The target is an ArnR1-like winged helix-turn-helix domain-containing protein from the Asgard group.

Target sequence: MRRRSDDLDKWIAILSKLAQCEDGTSDDQNLGLSFYAIRSTAVSDYHKLTEILADMEKKGFIRVIEEEKELPDGGRTTIKRYKITLKGMQTLFQILIPARDALRKLDY

Starting minibinder sequence: MNLRELGDAAPAVAWEIVDTDRPDDFPGESKKAKKARLKRIAELTVIFYALIAELSQKIREAQ

Predicted structure:
């Protein structure tokens, strides 16, 4: 359980940040967060964040929205934005946060 | 269960719920398999909240 214990805080940080953006009234929050936005605010390790986001998507806790952007040179690229799902919101508040709170009451 | 055992078990059950879960439209999953998965998640959720309740009770008793 050591690996999963380290992951608990990371999962909560990612999902909480995404959940905060669902409250927003800005267009950025309506489009979800980019990989770099999540990396800068929740989990800085590129490979770990990639692993967790793939697992979350596979299980239905987040969804990926692809957005095409026009580059300054006239080229086009596809960027990914991440949004929490209803299942992700329910799991965050009903399972993950209570699990962390239980550990913190025991000074883990 | 003592406090240490409860503190270990509750996160372990939480992760089992997370690891068991799948999107509602998970491709290739039979109707029978989906029913079993949902039953398993429901059972684990009952266990999880029972552990949380026992932990809360023992913390109150220790105060």
């Amino acid at each position: 359980m050591r690996r999963r214990s380290d992951d608990l805080d990371k999962w909560i940080a990612i999902l909480s940040k995404l959940a905060q953006c669902e409250d927003g009234t800005s267009d950025d929050q309506n489009l979800g967060l980019s990989f770099y936005a999540i990396r800068s605010t929740a989990v800085s390790d590129y490979h770990k964040l990639t692993e967790i986001l793939a697992d979350m998507e596979k299980k239905g806790f987040i969804r990926v929205i692809e957005e095409e952007k026009e580059l300054p040179d006239g080229g086009r690229t596809t960027i990914k934005r991440y949004k929490i799902t209803l299942k992700g919101m329910q799991t965050l508040f009903q399972i993950l946060i209570p699990a962390r709170d239980a550990l913190r009451k025991l000074d883990y | 269960m003592n406090l240490r055992e409860l503190g270990d078990a509750a996160p372990a059950v939480a992760w089992e719920i997370v690891d068991t879960d799948r999107p509602d439209d998970f491709p290739g999953e039979s109707k029978k398999a989906k029913k079993a998965r949902l039953k398993r998640i429901a059972e684990l959720t009952v266990i999880f909240y029972a552990l949380i309740a026992e932990l809360s009770q023992k913390i109150r008793e220790a105060q």

All structures here are generated by a model, and every effect on binding is predicted from them rather than measured.

## Trial 1: Leu3 and Asp24

Leu3→Lys in the binder's first helix is combined with Asp24→Glu in the loop that follows. Predicted binding is reduced, and the starting design remains the template, the best design so far on which each trial builds. Leu3 rests against target Leu106, which lysine only grazes. Asp24 forms a salt bridge with target Lys87, whereas the longer glutamate finds no lasting partner despite having the same charge. Either loss could contribute.

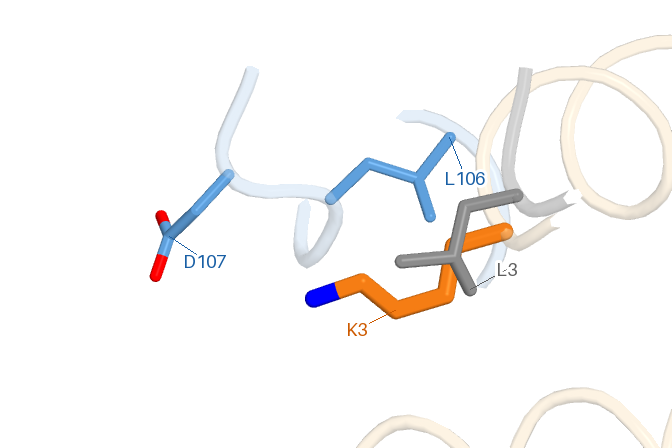
Leu3→Lys near target Leu106 and Asp107, with the old side chain in gray, the new one in orange and target residues in blue. Throughout, dashed lines are the polar contacts of just the one model drawn; the text counts only contacts that most of the models share.

## Trial 2: Ala12

With Ala12→Arg in the first helix, the design scores below the template, so alanine stays. Both side chains make only glancing contact with target Met1. The replacement adds bulk and positive charge without gaining a partner, but the contacts do not explain the decline.

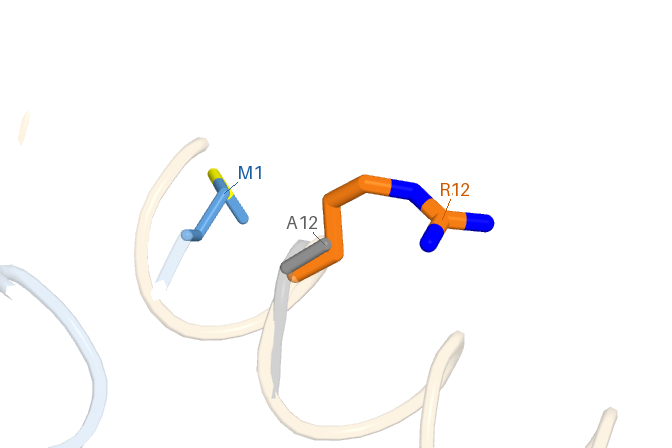
Ala12→Arg beside target Met1.

## Trial 3: Arg4 and Val18

The binder's first helix receives Arg4→Val and Val18→Ala. Predicted binding is greatly reduced, and neither is kept. In the template, binder Arg4 has no persistent contact, while Val18 sits against target Trp11 and Phe61. Alanine would cover less of these aromatic rings, a plausible cause of the loss. However, the variant cannot be placed reliably on the target, and the two replacements are not tested separately.

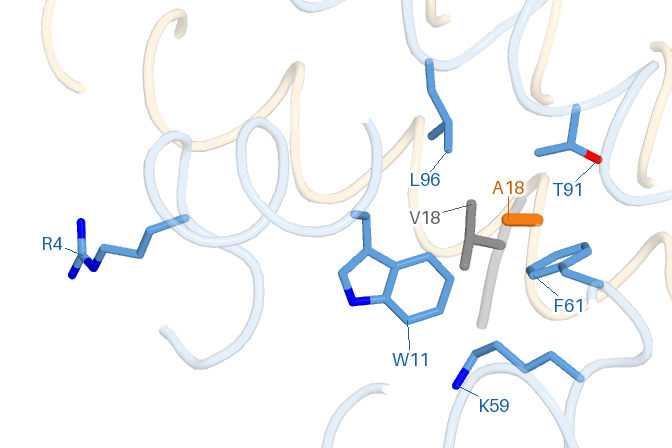
Val18→Ala among target residues including Trp11, Phe61 and Leu96.

## Trial 4: Leu3

Leu3→Gln, near the start of the first helix, improves predicted binding and gives a new template. Leucine lies against target Leu106, whereas glutamine hardly reaches it, so added contact cannot account for the gain. The result does suggest that the leucine's packing is dispensable, and that the decline in trial 1 owes more to the lysine itself or to Glu24.

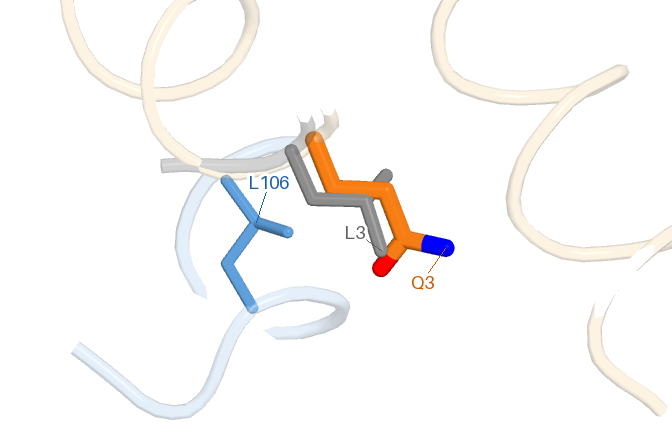
Leu3→Gln next to target Leu106.

## Trial 5: Gly7

A variant carrying Gly7→Phe in the first helix scores below the template and is set aside. Glycine only skims target Leu103 and Leu106. Phenylalanine presses against both, and binder Gln3 also settles onto Leu106. An aromatic ring is a reasonable chemical match for leucines, so these contacts leave the result unexplained; fitting so large a group may cost more than the packing returns.

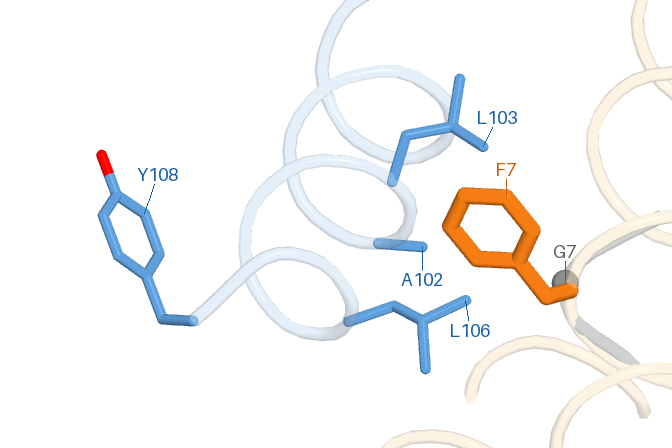
Gly7→Phe with target Ala102, Leu103, Leu106 and Tyr108.

## Trial 6: Trp15

Trp15→Glu, further along the first helix, sharply reduces predicted binding. The template keeps its tryptophan, whose broad ring lies against target Asp7, Leu8 and Trp11. No dependable bound arrangement emerges for the variant. Glutamate probably suffers both from offering much less nonpolar surface and from bringing a negative charge toward target Asp7.

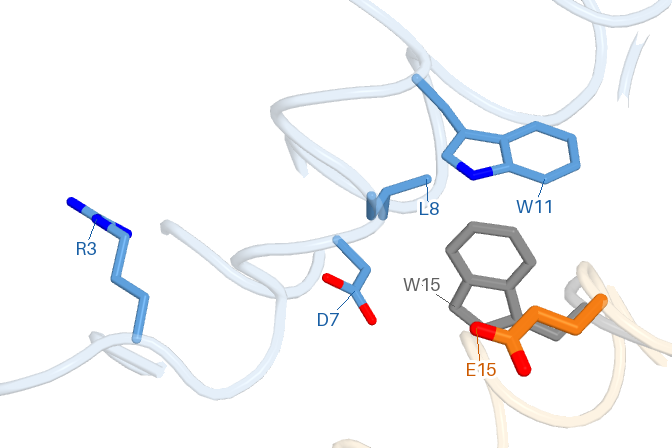
Trp15→Glu with target Arg3, Asp7, Leu8 and Trp11.

## Trial 7: Asp21

The loop replacement Asp21→Gln scores above the template and is carried forward. Both residues lie against target Phe61 and Lys87, but the aspartate's salt bridge to Lys87 becomes a hydrogen bond. A close approach between two positive charges, binder Arg22 and target Lys58, also disappears. Relief of that repulsion may help, and a neutral side chain may be easier to shield from water beside Phe61 than a carboxylate.

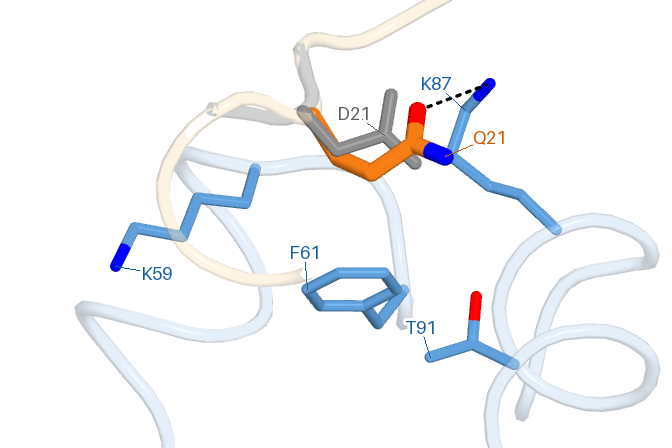
Asp21→Gln with target Lys59, Phe61, Lys87 and Thr91.

## Trial 8: Arg4

Arg4→Gln in the binder's first helix leaves predicted binding essentially unchanged, and the template stands. Either residue merely brushes target Leu106. Elsewhere, binder Trp15 gains contact with target Arg3, and binder Asp19 trades a salt bridge with target Arg4 for one with target Arg3. Exchanging one arginine partner for its neighbor plausibly makes little net difference.

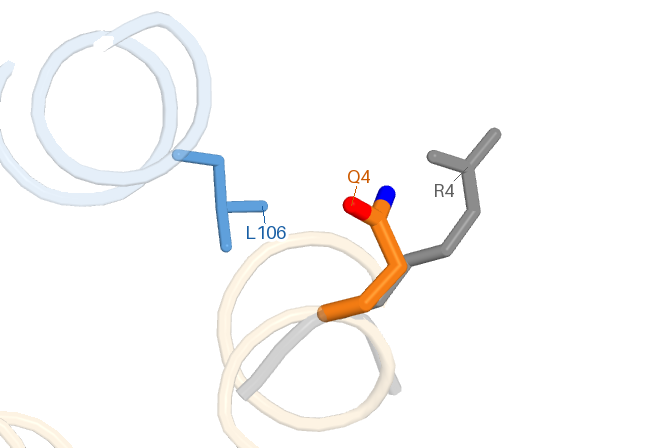
Binder Arg4→Gln near target Leu106.

## Trial 9: Trp15

When Trp15→Leu is made in the first helix, predicted binding is reduced, and tryptophan is retained. In this template it spans target Arg4, Asp7, Leu8 and Trp11 and forms a hydrogen bond to the backbone of that arginine. Leucine keeps only the packing against target Arg4. New contacts from binder Val18 to target Leu96 and from binder Tyr49 to target Ile95 do not compensate. Together with trial 6, this suggests that the site rewards the breadth of the indole ring as well as its nonpolar character.

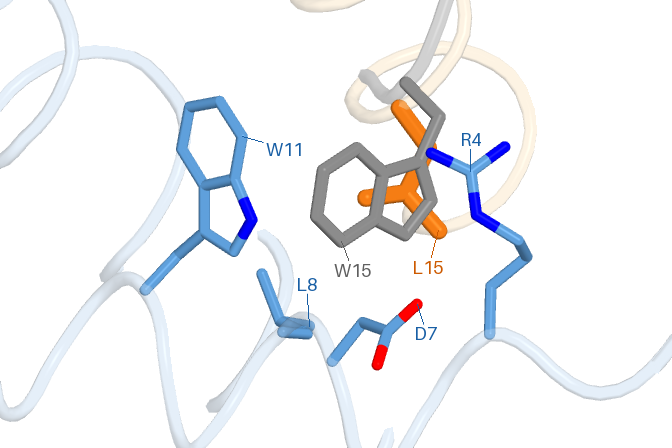
Trp15→Leu with target Arg4, Asp7, Leu8 and Trp11.

## Trial 10: Gln21

The loop variant Gln21→Val scores about level with the template and is not adopted. Valine stays against target Phe61 and Lys87 but gives up the hydrogen bond. The binder also shifts: its Val18 gains target Lys59 and Leu96, its Trp15 moves from target Arg4 to Arg3, and its Asp19 and Pro23 lose target Arg4 and Lys58, respectively. The hydrogen bond appears dispensable, although the rearrangement could mask its loss.

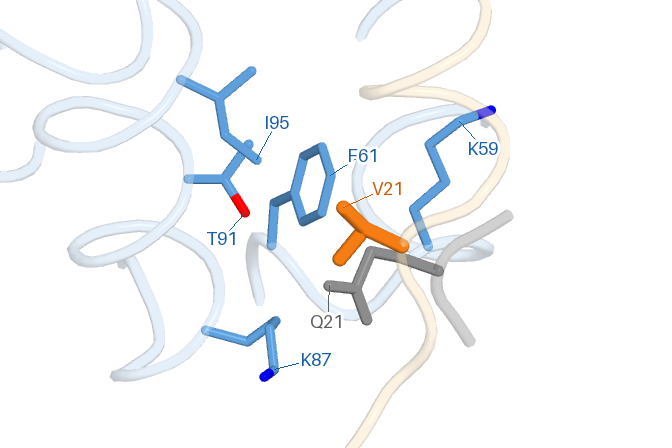
Gln21→Val with target Lys59, Phe61, Lys87, Thr91 and Ile95.

## Trial 11: Ile17

Predicted binding is unchanged by Ile17→Phe, late in the first helix, so isoleucine stays. Isoleucine touches target Ile95, and the larger ring extends that contact to target Thr91. Meanwhile, the salt bridge between binder Asp19 and target Arg4 is lost. The gain and the loss may cancel, or both may be minor.

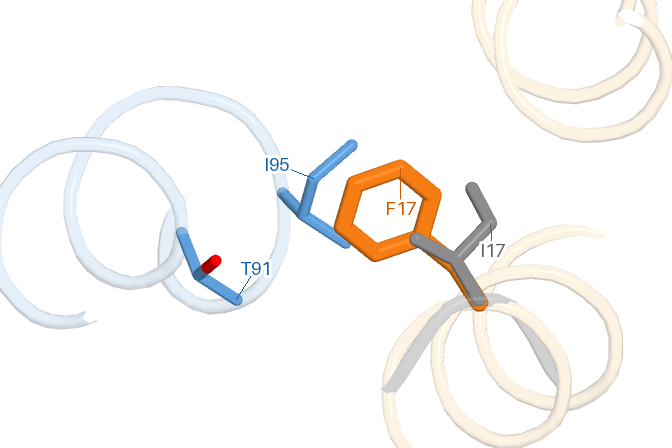
Ile17→Phe beside target Thr91 and Ile95.

## Trial 12: Gln21

Gln21→His in the loop makes no appreciable difference to predicted binding, and glutamine remains. Histidine preserves the packing against target Phe61 and Lys87. The hydrogen bond from position 21 to that lysine disappears, while the backbone of binder Arg22 forms one instead. As with valine, a largely uncharged residue covering the same surface seems sufficient.

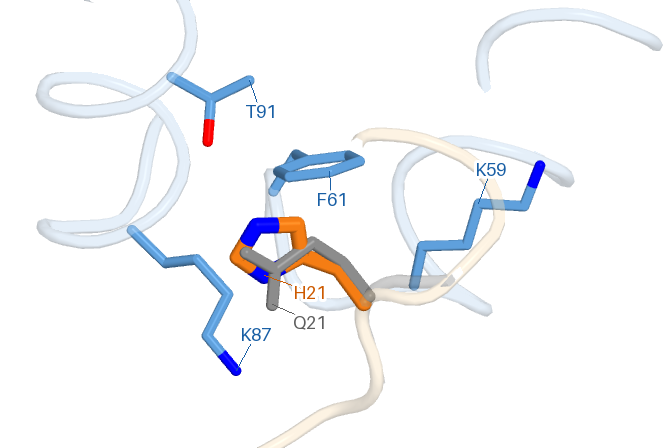
Gln21→His with target Lys59, Phe61, Lys87 and Thr91.

## Trial 13: Asp19 and Leu55

Asp19→Trp in the first helix is paired with Leu55→Lys in the second. The variant scores far below the template and is dropped. In the template, Asp19 forms salt bridges with target Arg4 and Lys59, and Leu55 meets target Ala102. The replacements would put a bulky neutral ring among positive charges and a charge against a nonpolar surface. Both are plausible mismatches, but their effects cannot be separated, and the variant's position on the target is uncertain.

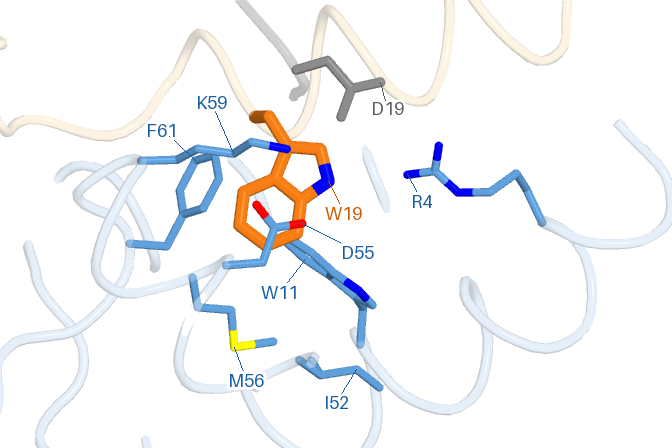
Asp19→Trp, with the variant overlaid on the template's pose, near target residues including Arg4, Trp11, Asp55 and Lys59.

## Trial 14: Ala10 and Pro11

Ala10→Ile and Pro11→Leu change adjacent positions in the first helix. Predicted binding is improved, and both enter the template. Ala10 has no stable contact, whereas isoleucine reaches target Ala99 and Ala102. Pro11 meets only target Leu103, while leucine also reaches target Arg4, Ser5 and Tyr108. Nearby, binder Gln3 and Leu6 close onto target Leu106, and binder Asp8 forms a hydrogen bond with target Tyr108. Binder Trp15 and Asp19 both lose contact with target Arg4.

The larger aliphatic side chains probably cover the target's nonpolar surface more fully. Removing proline also restores a backbone amide hydrogen, which may steady the helix. The gain belongs to the pair, since neither replacement is tried alone.

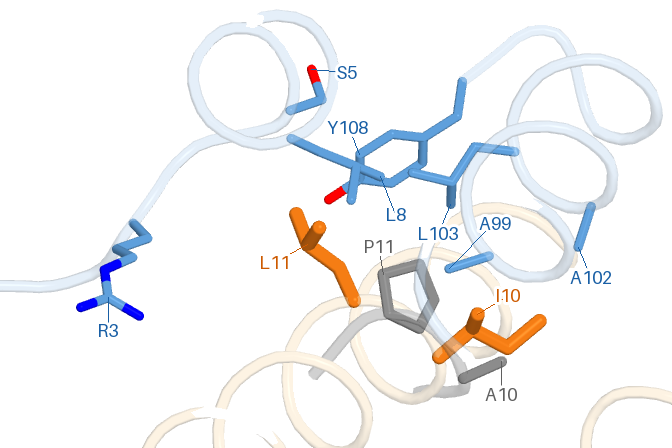
Ala10→Ile and Pro11→Leu with target residues including Ser5, Ala99, Ala102, Leu103 and Tyr108.

## Trial 15: Gly7

Gly7→Ala in the first helix scores on a par with the template, which keeps glycine. The added methyl group turns marginal contacts with target Leu103 and Tyr108 into closer packing. Binder Arg4, Ile52 and Ile59 gain target Tyr108, Pro98 and Leu106, respectively, but binder Leu6, Ile10 and Leu11 lose target Leu106, Ala102 and Tyr108. Packing thus seems mainly to be redistributed. Alongside phenylalanine on an earlier template, this suggests a position suited to small residues.

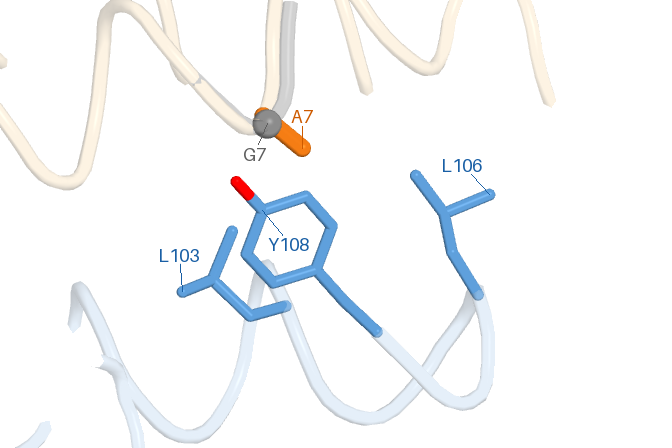
Gly7→Ala with target Leu103, Leu106 and Tyr108.

## Trial 16: Gln3

After Gln3→Met in the first helix, predicted binding is unchanged, and so is the template. Both side chains rest on target Leu106. Binder Ile52 gains target Pro98, while binder Leu6 loses its packing against target Leu106, and binder Asp8 and Leu11 lose theirs against target Tyr108. Since a nonpolar chain of similar length matches glutamine, polarity alone is unlikely to govern this position.

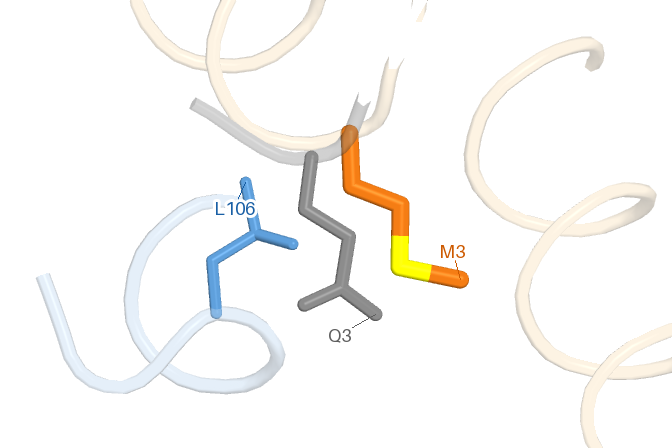
Gln3→Met next to target Leu106.

## Trial 17: Gln21

The loop replacement Gln21→Met scores about the same as the template and is not taken up. In this template, glutamine lies against target Phe61 and Lys87 without its earlier hydrogen bond, and methionine does likewise. Valine, histidine and methionine all match glutamine, supporting the inference that trial 7 benefits more from removing aspartate than from adding an amide.

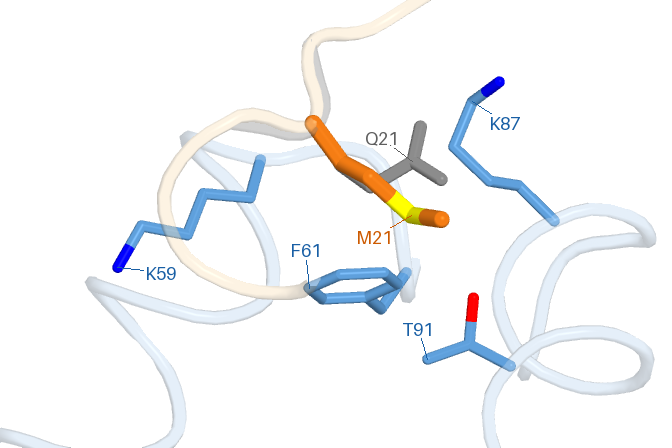
Gln21→Met with target Lys59, Phe61, Lys87 and Thr91.

## The resulting design

The best design is the template from trial 14. It carries Leu3→Gln, Ala10→Ile, Pro11→Leu and Asp21→Gln, its predicted binding is greatly improved over the start, and its interface is modelled with confidence.

Final sequence: MNQRELGDAILAVAWEIVDTQRPDDFPGESKKAKKARLKRIAELTVIFYALIAELSQKIREAQ

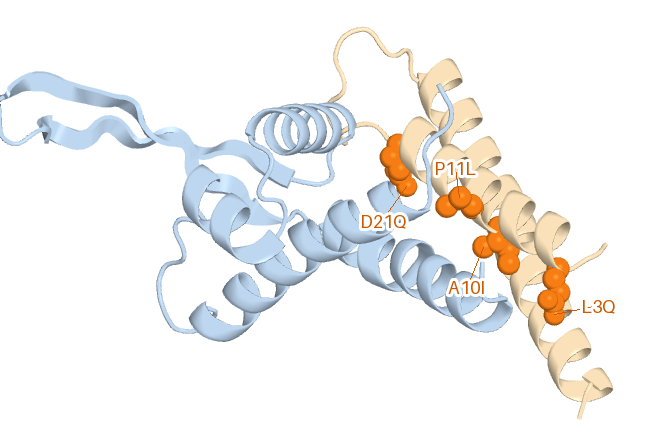
The whole final complex, with the target in pale blue, the binder in pale orange and side chains that differ from the start as orange spheres.

## What the target asks of a binder

The predictions favor a first helix with a broad aromatic residue, Trp15, against target Asp7, Leu8 and Trp11. They also favor larger aliphatic residues at binder positions 10 and 11, taken together, facing target Ala99, Ala102, Leu103 and Tyr108. Binder position 7 does best with glycine or alanine, position 3 accepts glutamine or methionine, and position 21 accepts varied uncharged residues beside target Phe61 and Lys87.

Paired replacements give less direct support to the binder's nonpolar Val18, against target Trp11 and Phe61, and Leu55, against target Ala102, Lys105 and Leu106. The same holds for its acidic Asp19, paired with target Arg3 and Lys59, and Asp24, paired with target Lys87. In the binder's second helix, Phe48 covers target Ile95, Pro98 and Ala99, Tyr49 forms a hydrogen bond with the backbone of target Gln94, and Ile59 meets target Lys105, though none of these is varied.

The predictions disfavor glutamate or leucine at binder position 15, phenylalanine at 7, arginine at 12 and aspartate at 21. Overall, they favor well-fitted nonpolar packing bordered by selected salt bridges, and an added contact or charge pair does not by itself improve predicted binding.